Client: The target is the Mth938-like domain-containing protein from Thiofilum: MKFSEALLDSTYRITGYDAQTLKVNGQVFEQSILLTAQSLEQPWSTKTFRDWGVSDITPLLQLKVEILLIGSGYRYQPLAPELYQLLVEHKQGFEVMDTAAACRTFNLLLMEARSVAAALFIN

The starting antibody Fv, numbered sequentially along each chain (H: heavy, L: light, target residues unprefixed), is: VH: QVQLVESGPEMRKPGESLKISCKTSGYKLYYPRIAWVRQLPGKGLQWMGIINAGDSITRYHPSVQGHVTMSTDSSLTTAYLQWSSLKASDTGIYYCARPPPGLIIDSGLQSWGQGTLVTVSS VL: DIQLTQSPDSLAVSLGERATINCKSSQSLFNEDFDKNLLAWYQHKSGQPPKLLFFWASFRASGVSDRFSGSGSGTDFTLTIDNLQAEDVALYYCQHYFGRNKNFGQGTKLEIK

Structure prediction before any mutation:
């Protein structure tokens, strides 16, 4: 009887955050991540949230998710106006918040079976 | 104007299988979520769970986990609720419902199907 | 798991008077990140599907009469129906969506006295 593929395809969940690290399924990350229920990527390497430019958010515009969460780091920082406008023009549902709030919201939305991606900056 | 149309009434015996449907229309976002809510005889409303049609993520209430299966069709317009083996205690009315689209924090269940009566008796 | 207890289980109120239904949660339903109480109210009339009345405790759903109001925060919530009309006879439910299991209260039956 075969089946546990759904049990073997673990869902990514955020298990911890502080100003230095982010934990996903217990694994520690010290740099920003792009997270969905089924994928984890680090497309921005050492770039800070304030250094985010148009080319950096282009991959987000191609995601097929209902909700995009943007965690700006330990403290809330607004999204640059140019980037904000791009998300609005693509009719992307999104919210910018501090990363602790984004982590809590990501886990909540997964419990509600929402289609969500989180771009999370740590500090 | 989201519309939810459920399949018609069903009569079954204990141990039989059943699959009921909820067809959605009037909404064009890619990831519709469909909740199932039941009302058993003499009882109030009971949330059974929710499915996201786009990525098949499901959440079941513990009272129905392992007893029912939620699924969708490949066109993402129809949600299904199914039993592999019905019990007499499954007799009741089964509603599909949707939360409103476009809100990050859910606002309850805005759109409801008309309900499917399921009768399970010997 | 979060449980909702409604009171009373049933009430009878004269036409034109005020009906009050309470819902108490076993835990706070307040989401600090969005400043919202994650509670909804529904009206369920015989032979019809449930109808959403309020979400986020106090936000009126489309098509709901001004005679209805929702209030409360944290663990204690109230649905109020002013100037009661015959068409208001129904079962009324609160539901939370704070945790994994989106439980309903047990329901309150409203009748005309």

Consultant: All structures and binding changes here are computed predictions, not laboratory measurements.

Client: What does H:D55S + L:D33A do in the first round?

Consultant: The pair is predicted to destabilize the complex. H:D55 only grazes S115, while L:D33 rests against A101 and forms a salt bridge with R104. Alanine cannot supply that charge, a plausible cause, but the variant's placement is uncertain and neither edit is isolated.

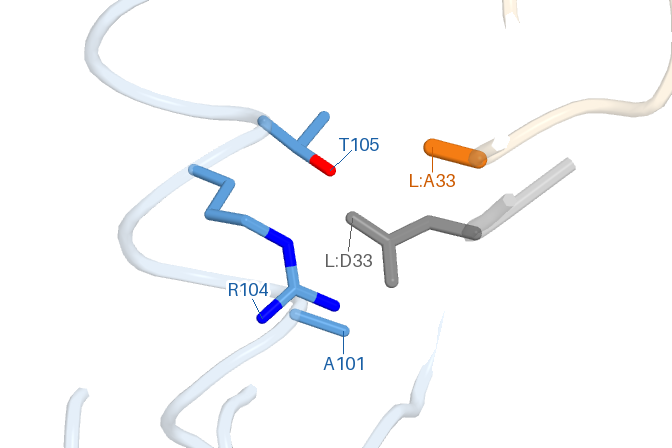
L:D33A near A101, R104 and T105, with the old side chain gray, the new one orange and target residues blue. The close-ups each come from a single predicted structure, whose polar contacts are dashed; a bond that most other predictions lack is treated as absent in the text.

Client: What about H:Y31V?

Consultant: Predicted stability stays about the same, so the starting design stands. In CDR-H1, H:Y31 hydrogen-bonds to the K64 backbone and lies against V65 and S115. Valine makes no lasting contact, suggesting those interactions are dispensable.

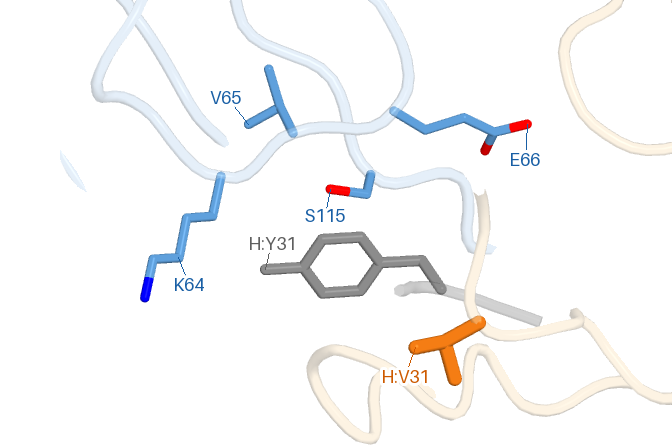
H:Y31V beside K64, V65, E66 and S115.

Client: And H:D106E, in CDR-H3?

Consultant: It is predicted to leave the complex about as stable, and is not kept. The aspartate forms a salt bridge with R114 while sitting near the like-charged E112. Glutamate stays near E112 and loses the bridge, but a new one between L:K102 and E112 may compensate.

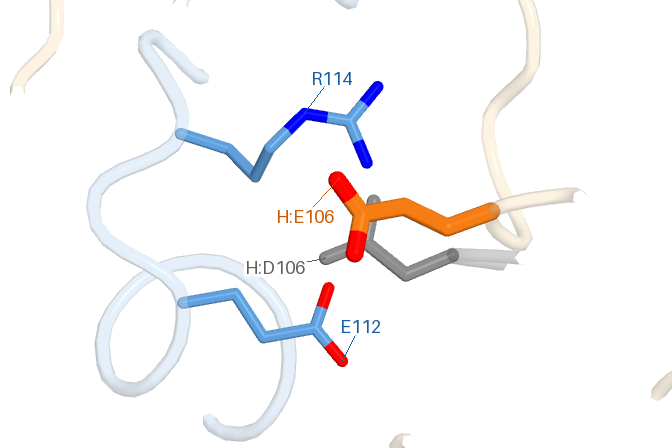
H:D106E with E112 and R114.

Client: How does H:Y31N + L:D33K fare?

Consultant: It is predicted to destabilize the complex greatly. The variant cannot be placed reliably, so its contacts are unknown. Besides removing the tyrosine, it replaces the acidic partner of R104 with a positive charge, which would be expected to repel the arginine.

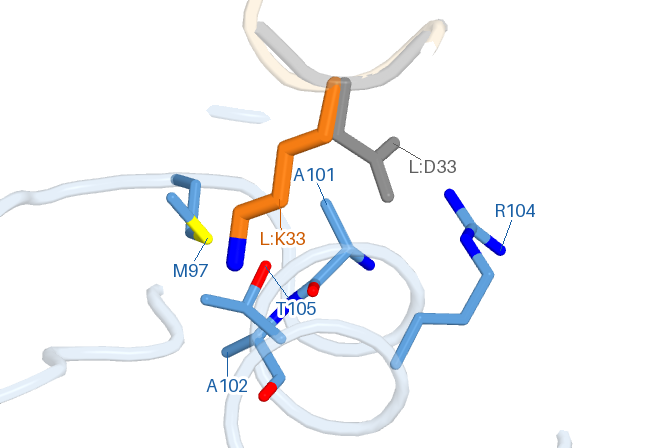
L:D33K, overlaid on the earlier design's pose, near A101, R104 and T105.

Client: What if H:Y31N is made alone?

Consultant: Little change in stability is predicted, and the edit is left behind. Like valine, asparagine gives up the contacts with K64, V65 and S115. That points to L:D33K as the main problem in the previous round.

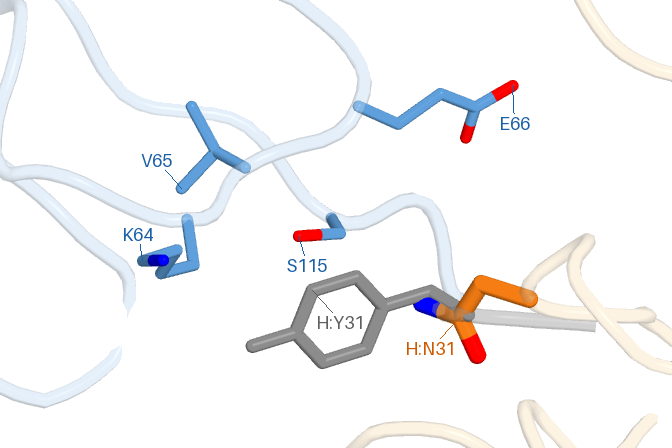
H:Y31N beside K64, V65, E66 and S115.

Client: What happens with H:R33D + L:F34T?

Consultant: The prediction is a strongly destabilized complex with no dependable binding arrangement. H:R33 hydrogen-bonds to the E112 backbone and lies against R114 despite their like charges. L:F34, in CDR-L1, covers E95, M97 and T105. Aspartate cannot donate that bond and threonine offers less surface, so either could be responsible.

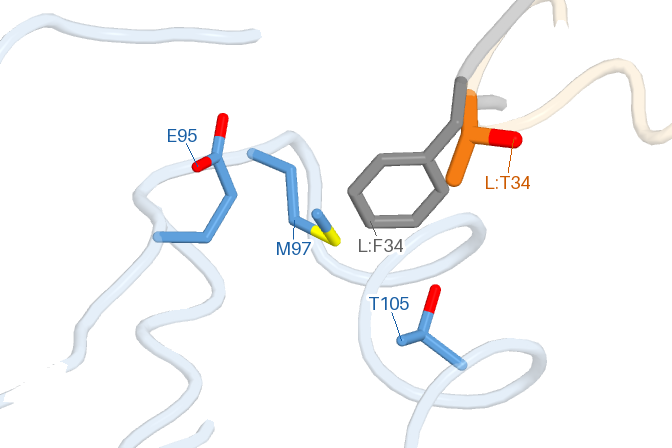
L:F34T, overlaid on the earlier design's pose, with E95, M97 and T105.

Client: And H:Y31V + L:F34Y?

Consultant: These are predicted to destabilize the complex severely. Since H:Y31V alone is neutral, suspicion falls on L:F34Y. Its added hydroxyl may not fit among E95, M97 and T105, though the placement is too uncertain to confirm this.

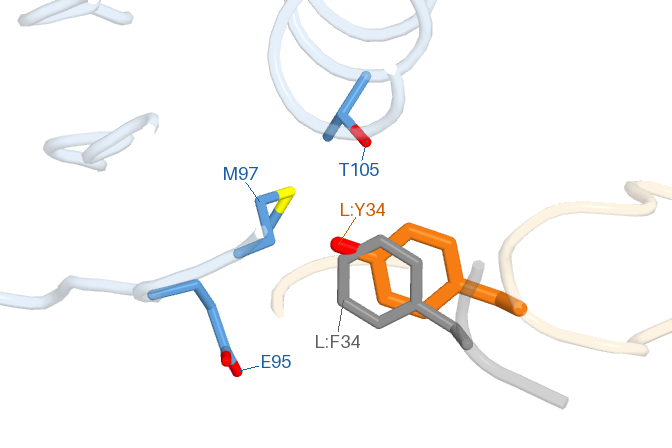
L:F34Y among E95, M97 and T105.

Client: What does H:D106K do?

Consultant: This single edit is predicted to destabilize the complex sharply, leaving its geometry in doubt. Lysine could in principle pair with E112, but it turns the partner of R114 positive. Because glutamate is tolerated without the bridge, repulsion seems a likelier cause than the lost bridge alone.

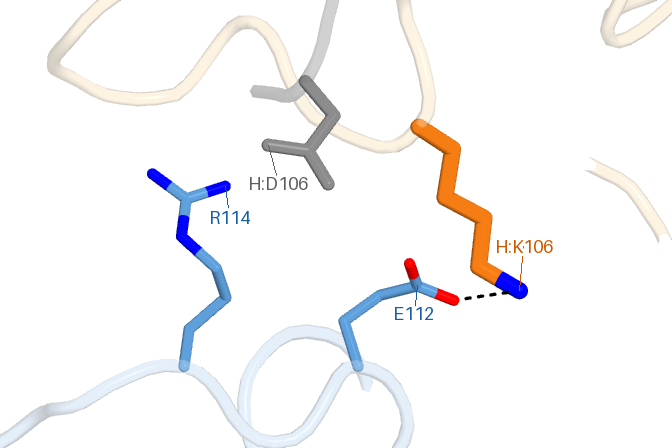
H:D106K with E112 and R114.

Client: How about H:Y31K + L:F34L?

Consultant: Together they are predicted to destabilize the complex, so the start remains the best design so far. No reliable arrangement emerges. Leucine may cover E95, M97 and T105 less well than a flat ring, or lysine may be unwelcome near K64.

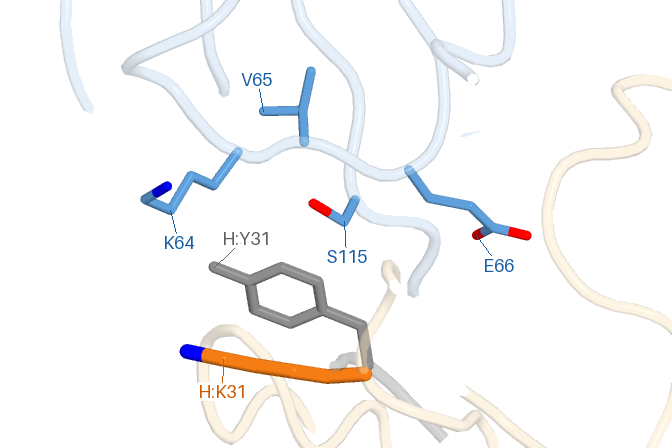
H:Y31K near K64, V65, E66 and S115.

Client: What comes of H:I57L, in CDR-H2?

Consultant: It is predicted to stabilize the complex and becomes the best design so far. Both side chains touch A113, but H:D55 now settles against S115 and L:K102 against E112. Leucine's different branching may let the antibody seat more closely.

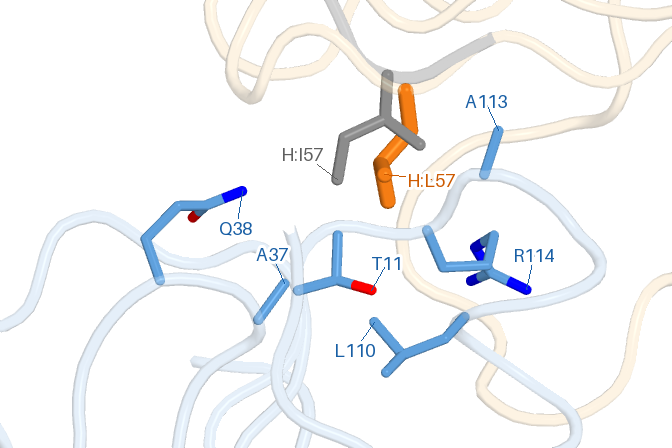
H:I57L near A37, Q38 and A113.

Client: On that background, what about H:T58K + L:F34H?

Consultant: A more stable complex is predicted, and both edits carry forward. Neither residue at H:58 makes steady target contact. L:H34 loses the contact with M97, keeps E95 and T105, and adds a hydrogen bond to E95. A compact polar ring may suit this partly polar patch, although the lysine's contribution cannot be separated.

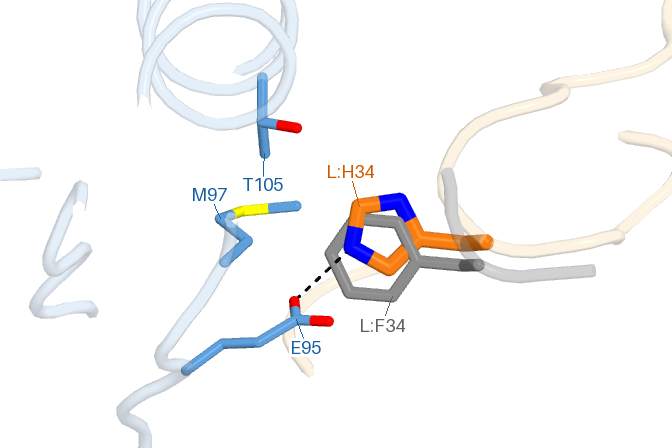
L:F34H with E95, M97 and T105.

Client: What follows from H:I104E + L:D33I?

Consultant: Heavy destabilization of the complex is predicted. H:I104 nestles against I67 and E95, and its backbone hydrogen-bonds to R114. Glutamate loses that bond and only brushes these residues, perhaps because its charge suits neither I67 nor E95. L:I33 still touches A101 and R104 but forms no salt bridge. The H:G102 backbone bond to E66 also goes. Either edit could account for the decline.

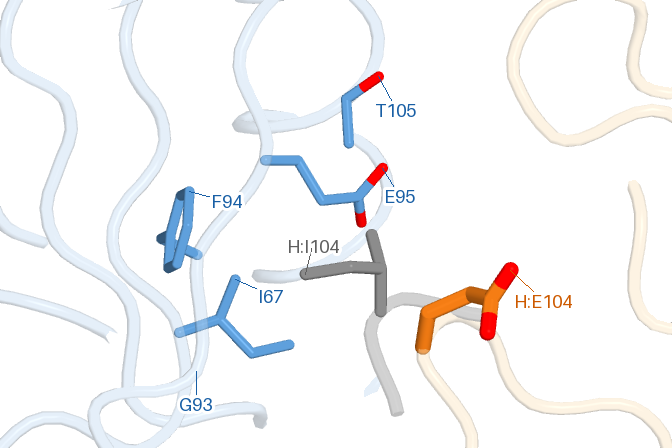
H:I104E near I67, E95 and T105.

Client: And H:D55E + H:K58Y?

Consultant: Stability is predicted to hold roughly level, so neither is adopted. H:E55 preserves the hydrogen bond that H:D55 now makes to S115. H:Y58 reaches S4 and L7, while L:H34 leaves E95 and hydrogen-bonds to T105. The extra tyrosine contacts bring no evident net gain.

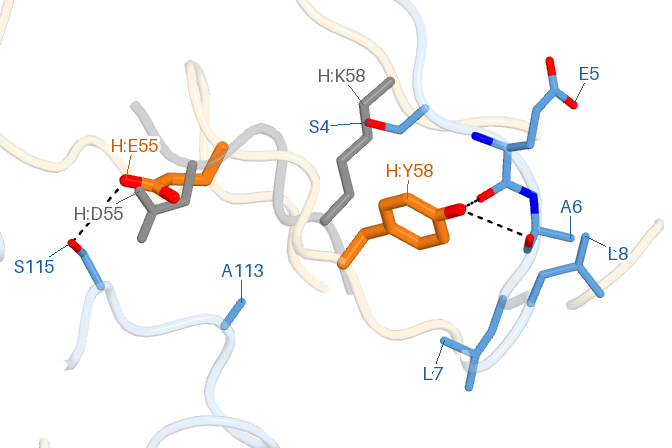
H:K58Y and H:D55E near S4, L7, A113 and S115.

Client: How does H:D55N + H:I104L turn out?

Consultant: The combination is predicted to stabilize the complex, making it the best design so far. H:N55 trades S115 for two hydrogen bonds, one from its own backbone to Q38 and one to the R114 backbone. H:L104 keeps I67, E95 and the backbone bond to R114, and also reaches L109. Meanwhile L:H34 switches its hydrogen bond from E95 to T105, and the H:G102 bond to E66 disappears. Fuller hydrophobic packing, the new bonds, or both may explain the gain.

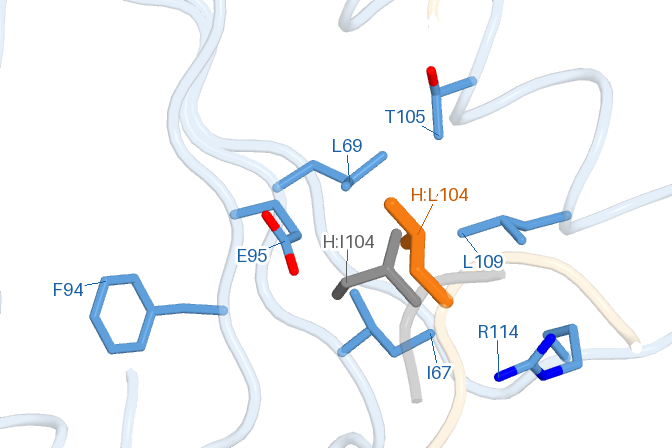
H:I104L among I67, E95, L109 and R114.

Client: What about L:F59S, in CDR-L2?

Consultant: The complex is predicted to be about equally stable, and the edit is not retained. Neither phenylalanine nor serine engages the target consistently, which probably explains it.

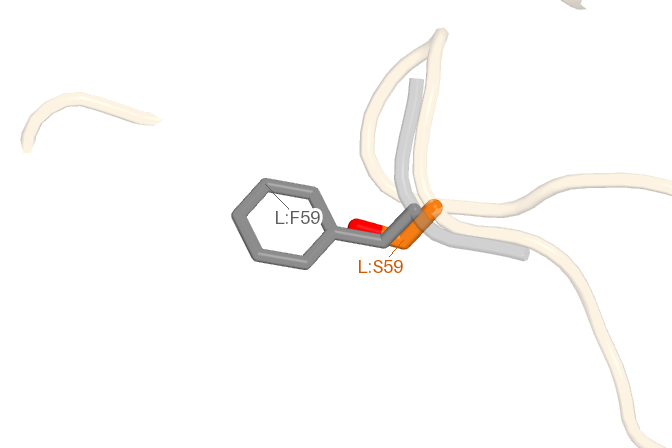
L:F59S, with no target residue close enough to draw.

Client: Which design is best overall?

Consultant: The one carrying H:D55N + H:I57L + H:T58K + H:I104L + L:F34H. It is predicted to form a far more stable complex than the start, with a confidently modelled interface. Its sequence is: VH: QVQLVESGPEMRKPGESLKISCKTSGYKLYYPRIAWVRQLPGKGLQWMGIINAGNSLKRYHPSVQGHVTMSTDSSLTTAYLQWSSLKASDTGIYYCARPPPGLLIDSGLQSWGQGTLVTVSS VL: DIQLTQSPDSLAVSLGERATINCKSSQSLFNEDHDKNLLAWYQHKSGQPPKLLFFWASFRASGVSDRFSGSGSGTDFTLTIDNLQAEDVALYYCQHYFGRNKNFGQGTKLEIK

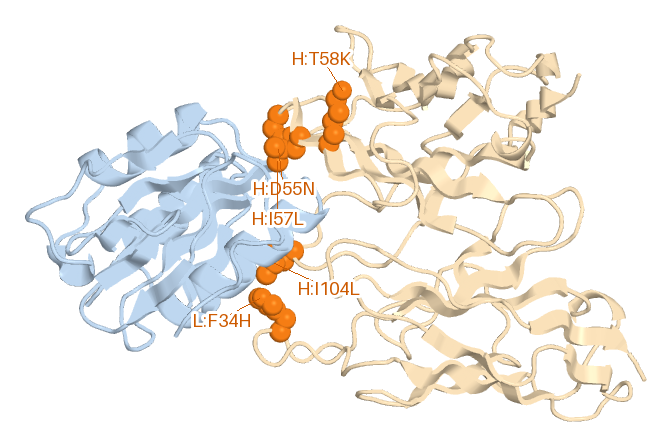
The whole final complex, with the target pale blue, the binder pale orange and side chains changed from the start as orange spheres.

Client: So what does this target want from a binder?

Consultant: The predictions favor a network of hydrogen bonds to the target's backbone from L110 to R114, supplied by the side chains of H:R33, H:N52, H:N55 and H:R59 and the backbones of H:L103 and H:L104. Around it, they favor leucine at H:57, against A37 and A113, and a hydrophobic side chain at H:104, against I67 and L109. Acidic residues suit L:33, facing R104, and H:106, near R114. At L:34, beside T105, the best designs use histidine, with phenylalanine also workable.

The predictions argue most clearly against lysine at H:106 or L:33 and tyrosine at L:34. Acids at H:33 or H:104, uncharged residues at L:33, and threonine or leucine at L:34 also look risky, though they appear only in paired edits. H:31 tolerates valine or asparagine despite the tyrosine's contacts, and L:59 accepts serine.